The starting design was an antibody Fv set against the HTH-type transcriptional regulator ImmR from Bacillota. Every structure and binding effect described here was computed, and none was measured.

Target sequence: MYKRIRDLREDRDLTQKNMGEILNCSQRIYSNYECGDVDIPTQILIKLAEFHNTSVDYLLDLTDDKRPYSRKRNSST

Starting design: VH: QVQLVQSGAEVKKPGASVKVSCKAFGYIFESYNIHWVRQAPGQGLEWVGWIRPSSGKTNYAQKFQGRVTMTRDTSISTAYMELSRLRSDDTAVYYCARRDDDDPGLAIWGQGTMVTVSS VL: DIQMTQSPSSVSASVGDRVTIACRASESILFLVNWYQQRPGKAPQLLIYAASDLQSGVPSRFSGSGSGTDFTLTINSLQPEDFATYYCQQSFRYPWTFGGGTKLEIK

Here is the predicted structure of the unmutated complex.
């Protein structure tokens, strides 16, 4: 169970179906990620960190600091 | 069947506080956040914050931080919003609302509570 | 805060007309836009969620489109009950913010 990922979703008042739409995956697949039944792909973790404006470390309960780290420059605007 | 019913209109003087109630019917109260949205006369809509009834966790727009308190009583399926140190520009209709089961967006709204702040 | 700029602020139209209302976000909000209808003295009613999905019970003459920063609400073949004020709203980031509204009046 990824409690922080669940908490961030619920704080936005979004359903698991809504997260599937945002991440371009099915609700069932997202549910499996959130509850820990399936390992979260690295690309999904990156998208979650960007969407929630936080760090992968925060998502995975490795820090209590919700603030995102400075990001490497990339092609996104 | 699913319904949010709010308390009646209030008239207050500047500096006072107001507490608006929002009673839920037809669903499990703890399952959905309750959002509060206000609308000044002739004006648009402004989000105030939400409360999660299962835990009492709250999230307030920064504009209201320090003046708003959202609470709930799960035994009577009722959410509350209290706004303190009222000023004339707090005059508005205050709505409570929640999303539908699977859909984002605020699908279910209370009838609104008019709060008038005048000297 | 994310600003939602809604245009036009008002429009006069006749029954049977097609109306398009625009909404622009000050930064990308993906497809996390909702549209509401509000009659005078009544609470808002959700029409469209997630930019383009029709809320249950809403007539199919309503449609939404857009993503990123630019969104539209379209009403095909206006009916007498459609004369109201319409608001867009982003649910991407707190605080949630609404457009300034578009009042649709009968010509």
């Amino acid at each position: 169970m990824y409690k922080r990922i669940r908490d961030l979703r619920e704080d936005r008042d979004l359903t698991q179906k809504n997260m599937g739409e945002i991440l371009n995956c099915s609700q069932r697949i997202y549910s499996n990620y959130e509850c820990g039944d399936v390992d979260i792909p690295t690309q999904i973790l990156i998208k979650l960190a960007e969407f929630h404006n936080t760090s992968v470390d925060y998502l995975l309960d490795l820090t209590d600091d919700k603030r995102p780290y400075s990001r490497k420059r990339n092609s996104s605007t | 069947q699913v319904q949010l019913v709010q308390s009646g209109a209030e008239v207050k003087k500047p500096g006072a506080s107001v507490k608006v109630s929002c009673k839920a019917f037809g669903y499990i109260f703890e399952s959905y956040n309750i959002h509060w949205v206000r609308q000044a006369p002739g004006q648009g809509l402004e989000w105030v914050g939400w409360i999660r009834p299962s835990s009492g966790k709250t999230n307030y727009a920064q504009k209201f931080q320090g003046r708003v308190t959202m609470t709930r009583d799960t035994s009577i399926s009722t959410a509350y919003m209290e706004l303190s140190r009222l000023r004339s520009d707090d005059t508005a209709v205050y709505y409570c609302a929640r999303r539908d089961d699977d859909d984002p967006g605020l699908a279910i709204w209370g009838q609104g509570t008019m709060v008038t702040v005048s000297s | 805060d994310i600003q939602m700029t809604q245009s036009p602020s008002s429009v006069s139209a006749s029954v049977g007309d097609r109306v398009t209302i625009a909404c622009r976000a000050s930064e990308s909000i993906l497809f996390l836009v909702n549209w509401y209808q509000q009659r005078p003295g009544k609470a808002p009613q959700l029409l469209i969620y997630a930019a383009s999905d029709l809320q249950s019970g809403v007539p199919s003459r309503f449609s939404g489109s857009g993503s990123g920063t630019d969104f539209t609400l379209t009403i095909n073949s206006l009916q007498p009950e459609d004369f109201a004020t319409y608001y867009c709203q982003q649910s991407f980031r707190y605080p949630w913010t609404f457009g300034g509204g578009t009042k649709l009046e009968i010509k």

Binder residues carry H: or L: for the heavy or light chain, and target residues have no prefix. Numbering is sequential along each chain and follows no antibody scheme.

The Fv sat over a short target loop and its flanking helices. On the heavy chain, H:Arg52 and H:Lys57 formed salt bridges with Asp11, while H:Trp50 lay against that residue and hydrogen-bonded to its backbone. Asp13 met H:Arg99 through a salt bridge and H:His35 through a hydrogen bond. On the light chain, L:Leu30, L:Phe31, L:Leu32 and L:Phe92 covered a patch formed by Ile22 and Phe51. Each variant was built on the best design so far, called the reference, beginning with this one.

For H:Trp50→Arg + H:Arg99→Gln + H:Asp102→Leu, the predicted outcome was a loss of affinity. The original residues had held Asp11, paired with Asp13 and made a backbone hydrogen bond to Asn18, respectively. The variant could not be placed reliably on the target, so its contacts were unknown and no single mutation could be blamed.

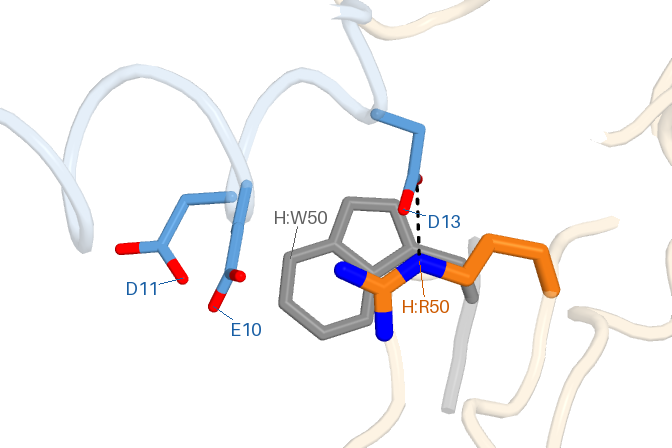
H:Trp50→Arg near Glu10, Asp11 and Asp13, with the old side chain in gray, the new one in orange and target residues in blue. Each close-up shows one of several predicted models, with close polar atoms joined by dashes; only those that persist from model to model count as bonds in the text.

With H:Arg52→Gln + H:Asp102→Asn + L:Phe31→Leu, predicted binding weakened. H:Arg52 had engaged Glu10 and Asp11, H:Asp102 had bonded to Asn18, and L:Phe31 had rested on Glu21 and Ile22. No trustworthy complex emerged, although neutral glutamine's inability to form a salt bridge offered one possible explanation.

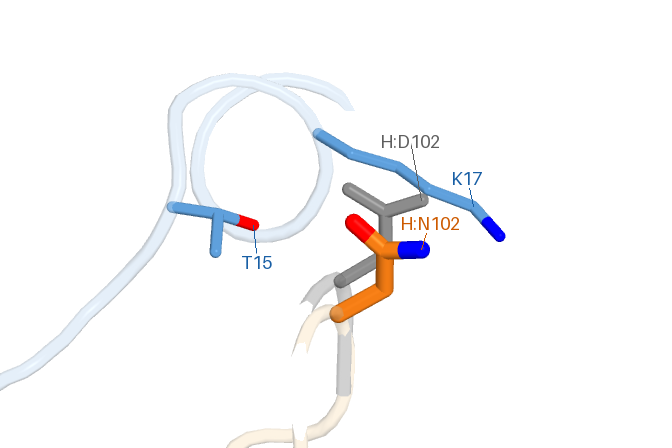
H:Asp102→Asn, shown with Thr15 and Lys17.

Grafting L:Asp53→Gln + L:Phe92→Gln + L:Tyr94→Phe onto the reference left its modelled grip about the same. The first mutation removed a negative charge near Glu21, the second preserved the contacts with Arg12 and Phe51, and the third gave up a hydrogen bond to the Asp11 backbone. Elsewhere, L:Arg93 reached the target's Asn53, while some packing against Glu21 and Ile22 disappeared. Gains and losses may have cancelled, and the starting design stayed the reference.

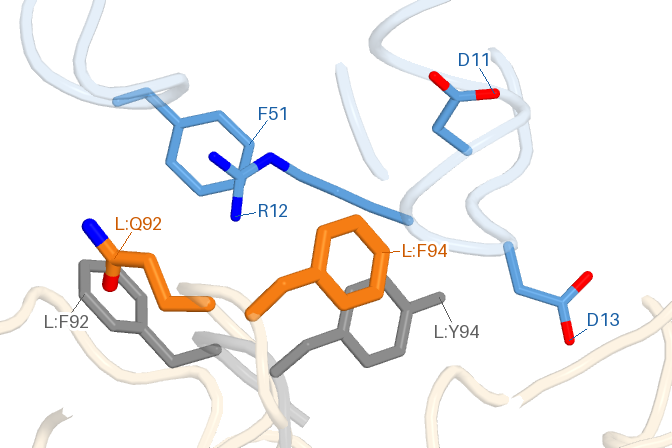
L:Tyr94→Phe and L:Phe92→Gln beside Asp11, Arg12, Asp13 and Phe51.

Making H:Pro104→Ser + L:Phe92→Tyr + L:Arg93→Asn was expected to improve binding. L:Arg93 had only grazed Arg12, whereas asparagine hydrogen-bonded to it, and a neutral acceptor plausibly suited that positive side chain better. L:Tyr92 kept the contacts of phenylalanine, and H:Ser104 traded proline's packing against Asn18 for faint contact with Asp13, Leu14 and Asn18. L:Leu30 also took over from L:Leu32 against Ile22. All three mutations entered the reference.

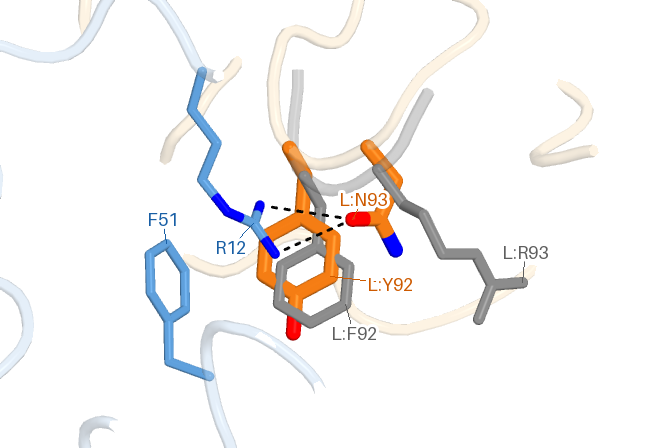
L:Phe92→Tyr and L:Arg93→Asn with Arg12 and Phe51.

For H:Arg99→Asn + L:Phe31→His + L:Asn93→Phe, the prediction was a large loss of affinity. These mutations removed the charge facing Asp13, put a more polar ring by Ile22 and took away the amide bonded to Arg12. Any of them could have mattered, and the bound arrangement was too uncertain to show what replaced those contacts.

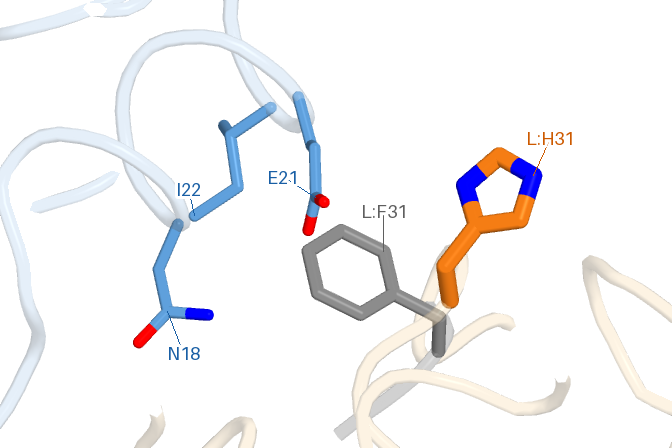
L:Phe31→His near Asn18, Glu21 and Ile22.

With H:Asn33→His + H:Arg99→Thr + H:Asp103→Glu, computed binding weakened sharply. H:Asn33 had bonded to the Glu10 backbone and leaned on Asp13, while H:Asp103 had merely brushed Thr15. There was no dependable structure to inspect, but short, neutral threonine could not have reproduced the salt bridge from H:Arg99 to Asp13.

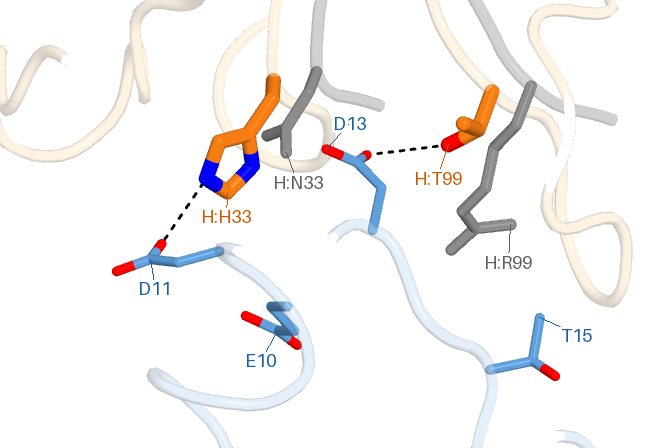
H:Asn33→His and H:Arg99→Thr with Glu10, Asp11, Asp13 and Thr15.

Adding H:Ser31→Asp + H:Ser54→Tyr + L:Asn93→Arg to the reference loosened its predicted grip. Neither heavy-chain position made lasting contact with the target, before or after. Restoring L:Arg93 removed the hydrogen bond to Arg12, and H:Asn33 also slipped off Asp13. The light-chain reversion seemed the likeliest cause, though it was not tested alone.

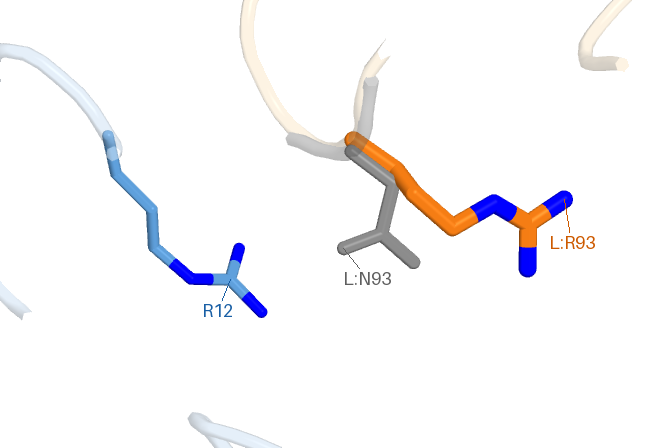
L:Asn93→Arg beside Arg12.

On its own, L:Trp96→Tyr was expected to compromise binding. Tryptophan had rested against Asp13, whereas tyrosine hydrogen-bonded to the Arg12 backbone. Meanwhile, L:Asn93 lost its own bond to Arg12. In this setting, the new hydrogen bond apparently did not repay the contacts given up.

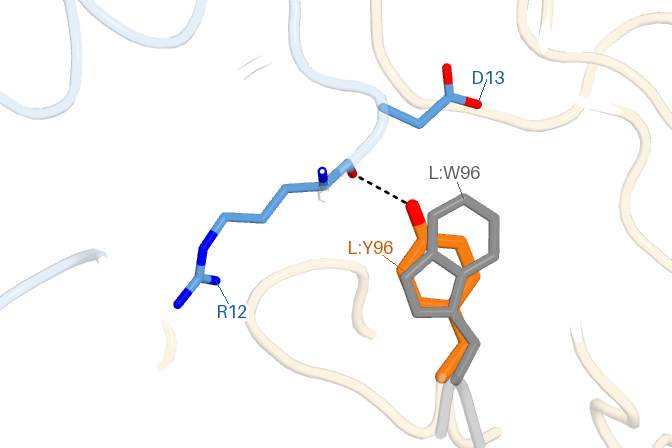
L:Trp96→Tyr next to Arg12 and Asp13.

For H:Arg52→His + L:Leu30→Ile + L:Tyr94→Phe, the computed result was lower affinity. The shorter, mostly neutral histidine lost arginine's hold on Glu10 and Asp11, and neighbouring H:Asn33 and H:Trp50 lost their bonds to the target backbone. L:Ile30 kept Ile22 but let go of Phe51, while L:Phe94 lacked the hydroxyl for bonding to Asp11. The damage may therefore have been spread over both chains.

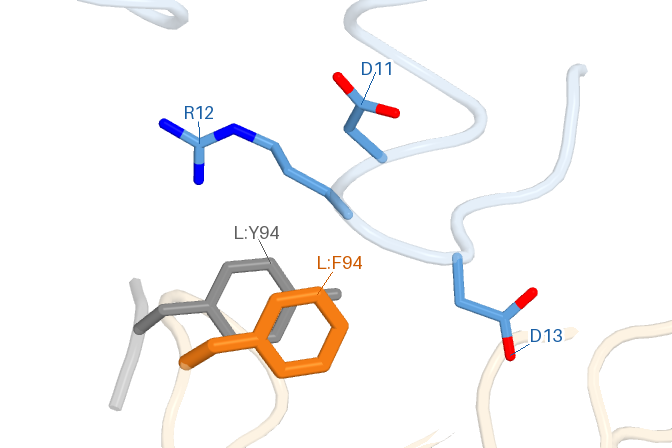
L:Tyr94→Phe with Asp11, Arg12 and Asp13.

With H:Arg52→Leu + H:Lys57→His + L:Leu30→Phe, modelled binding weakened. The salt bridges to Asp11 vanished, and H:Asn33 and H:Trp50 again lost their bonds to the target backbone, suggesting that H:Arg52 helped seat its neighbours. L:Phe30 touched Phe51 but no longer Ile22. Extra contacts from L:Tyr92 to Arg12 and the Phe51 backbone evidently did not compensate.

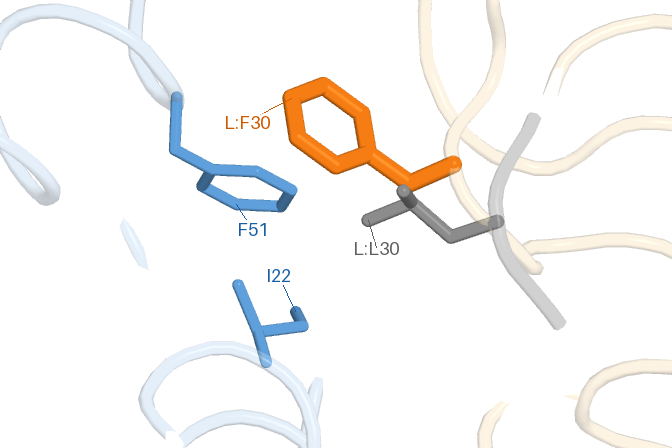
L:Leu30→Phe beside Ile22 and Phe51.

Putting L:Tyr92→Phe into the reference left its predicted grip essentially unchanged. Both residues lay against Phe51 and bonded to Arg12 through their own backbone. The hydroxyl thus looked dispensable, which pointed to H:Ser104, L:Asn93 or both as the source of the earlier gain. The reference kept tyrosine.

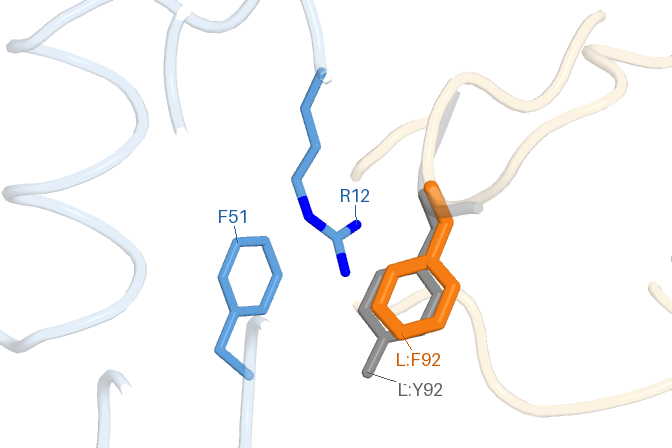
L:Tyr92→Phe with Arg12 and Phe51.

Making H:Arg99→Ser + H:Ser104→Pro + L:Tyr92→Phe was expected to compromise binding severely. No reliable complex was obtained. The light-chain swap had been harmless alone, and H:Ser104 had made only faint contacts, so suspicion fell mainly on removing the salt bridge to Asp13. A cost from restoring proline could not be excluded.

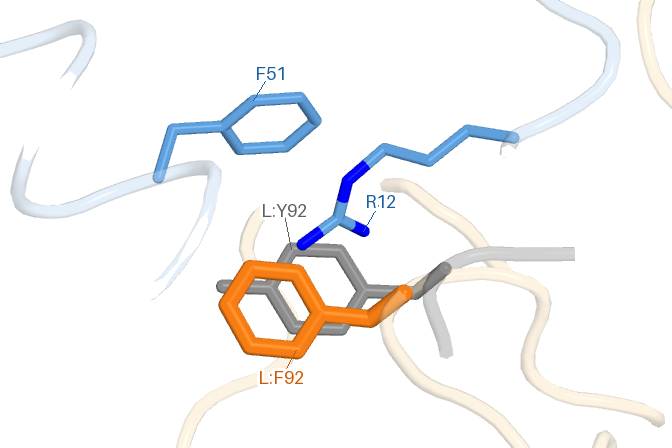
L:Tyr92→Phe, drawn alongside Arg12 and Phe51.

For L:Tyr94→Asn, the predicted outcome was a gain of affinity. Asparagine kept the hydrogen bond to the Asp11 backbone while shedding the ring's packing against Asp11 and Arg12. H:Arg99 gained contact with Thr15, although L:Asn93 lost its bond to Arg12. A smaller donor may have let the target loop settle more comfortably, and this variant became the reference.

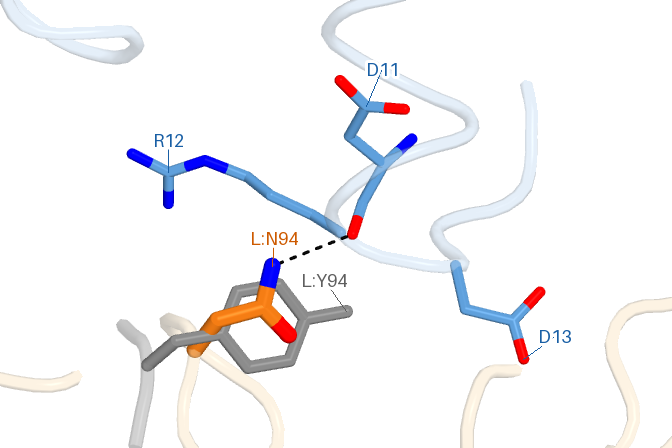
L:Tyr94→Asn near Asp11, Arg12 and Asp13.

With H:Lys57→Arg + H:Asp101→Leu + H:Ser104→Arg, predicted binding fell steeply. H:Lys57 had lain against Asp11 and paired with its charge, while the other two positions had only skimmed the target. Bulkier side chains might have crowded the interface, but without a credible bound structure the cause stayed unresolved.

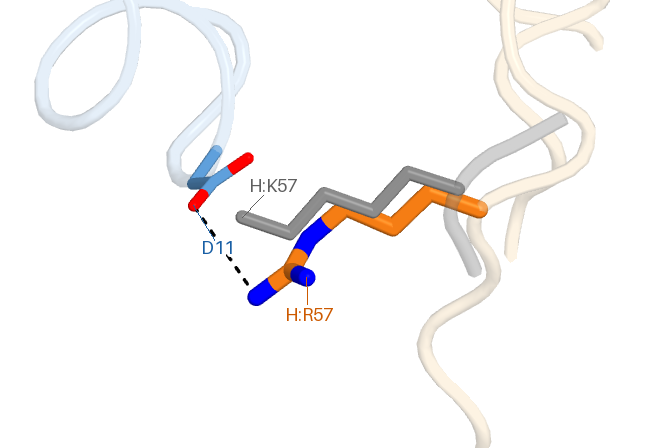
H:Lys57→Arg beside Asp11.

Grafting H:Asn33→Leu + L:Val33→Leu + L:Trp96→Tyr onto the reference tightened its modelled grip. H:Leu33 stayed against Asp13 but gave up the bond to the Glu10 backbone, and L:Leu33, like valine before it, had no stable target contact. L:Tyr96 again exchanged packing against Asp13 for a bond to the Arg12 backbone. That mutation had hurt alone, but the L:Asn93 bond it displaced then was already absent here. Either the changed surroundings or the leucines could have made the difference, and all three mutations were carried forward.

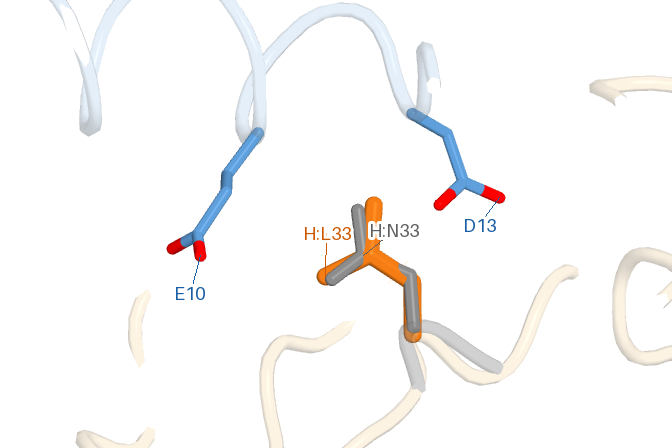
H:Asn33→Leu with Glu10 and Asp13.

Introducing H:Arg99→Val + H:Ser104→Val + L:Tyr92→Phe was expected to impair binding greatly. H:Val99 still touched Asp13 but lost the salt bridge and the reach to Thr15. Contacts at the other two positions were unchanged, making the missing arginine the most plausible cause.

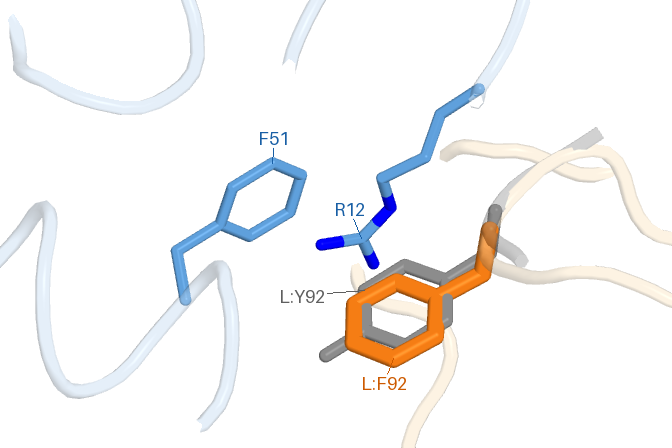
L:Tyr92→Phe next to Arg12 and Phe51.

For H:Asp101→Glu, the prediction was no real change in affinity. Both acids made only glancing contact with Thr15, so the extra length seemed to find nothing useful. The reference retained aspartate.

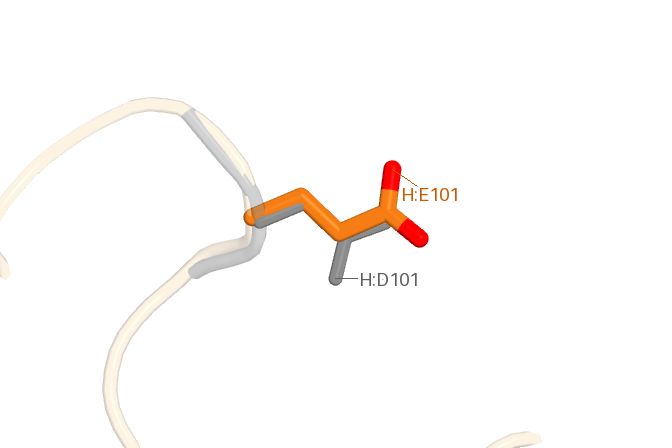
H:Asp101→Glu, with no target residue close enough to be drawn.

With H:Arg99→Met, computed binding weakened drastically. Methionine, long and flexible like arginine, still lay against Asp13, but the salt bridge and the Thr15 contact were gone. This lone mutation gave the clearest sign that filling the space was not enough, and that Asp13 needed a charged partner.

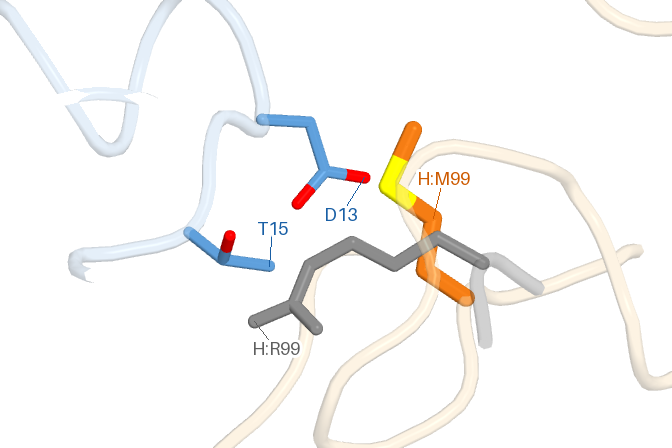
H:Arg99→Met beside Asp13 and Thr15.

The best design overall carried H:Asn33→Leu + H:Pro104→Ser + L:Val33→Leu + L:Phe92→Tyr + L:Arg93→Asn + L:Tyr94→Asn + L:Trp96→Tyr. It was predicted to bind far better than the start, and its interface was modelled with confidence.

Final design: VH: QVQLVQSGAEVKKPGASVKVSCKAFGYIFESYLIHWVRQAPGQGLEWVGWIRPSSGKTNYAQKFQGRVTMTRDTSISTAYMELSRLRSDDTAVYYCARRDDDDSGLAIWGQGTMVTVSS VL: DIQMTQSPSSVSASVGDRVTIACRASESILFLLNWYQQRPGKAPQLLIYAASDLQSGVPSRFSGSGSGTDFTLTINSLQPEDFATYYCQQSYNNPYTFGGGTKLEIK

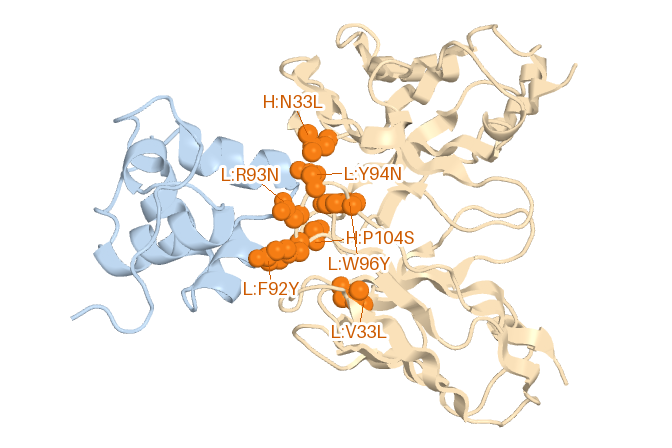
The whole final complex, with the target in pale blue, the binder in pale orange and the side chains that differ from the start as orange spheres.

Above all, the predictions favored positive partners for the target's Asp11 and Asp13. H:Arg99 was the best-supported requirement, since every variant that replaced it fared worse, usually by a wide margin. It shared Asp13 with H:His35 and H:Leu33. Around Asp11, the preferred set was aromatic H:Trp50 with basic H:Arg52 and H:Lys57, although these were changed only in combinations.

On the light chain, the predictions favored hydrogen bonds to the target backbone, with compact L:Asn94 addressing Asp11. L:Tyr96 addressed Arg12, but succeeded only alongside other mutations. Hydrophobic L:Leu30 and L:Phe31 remained over the Ile22 and Phe51 patch, and either tyrosine or phenylalanine served at L:92. The changes to avoid were neutral replacements for the heavy chain's salt-bridging residues and, more tentatively, bulky residues in place of L:Asn93 or H:Ser104.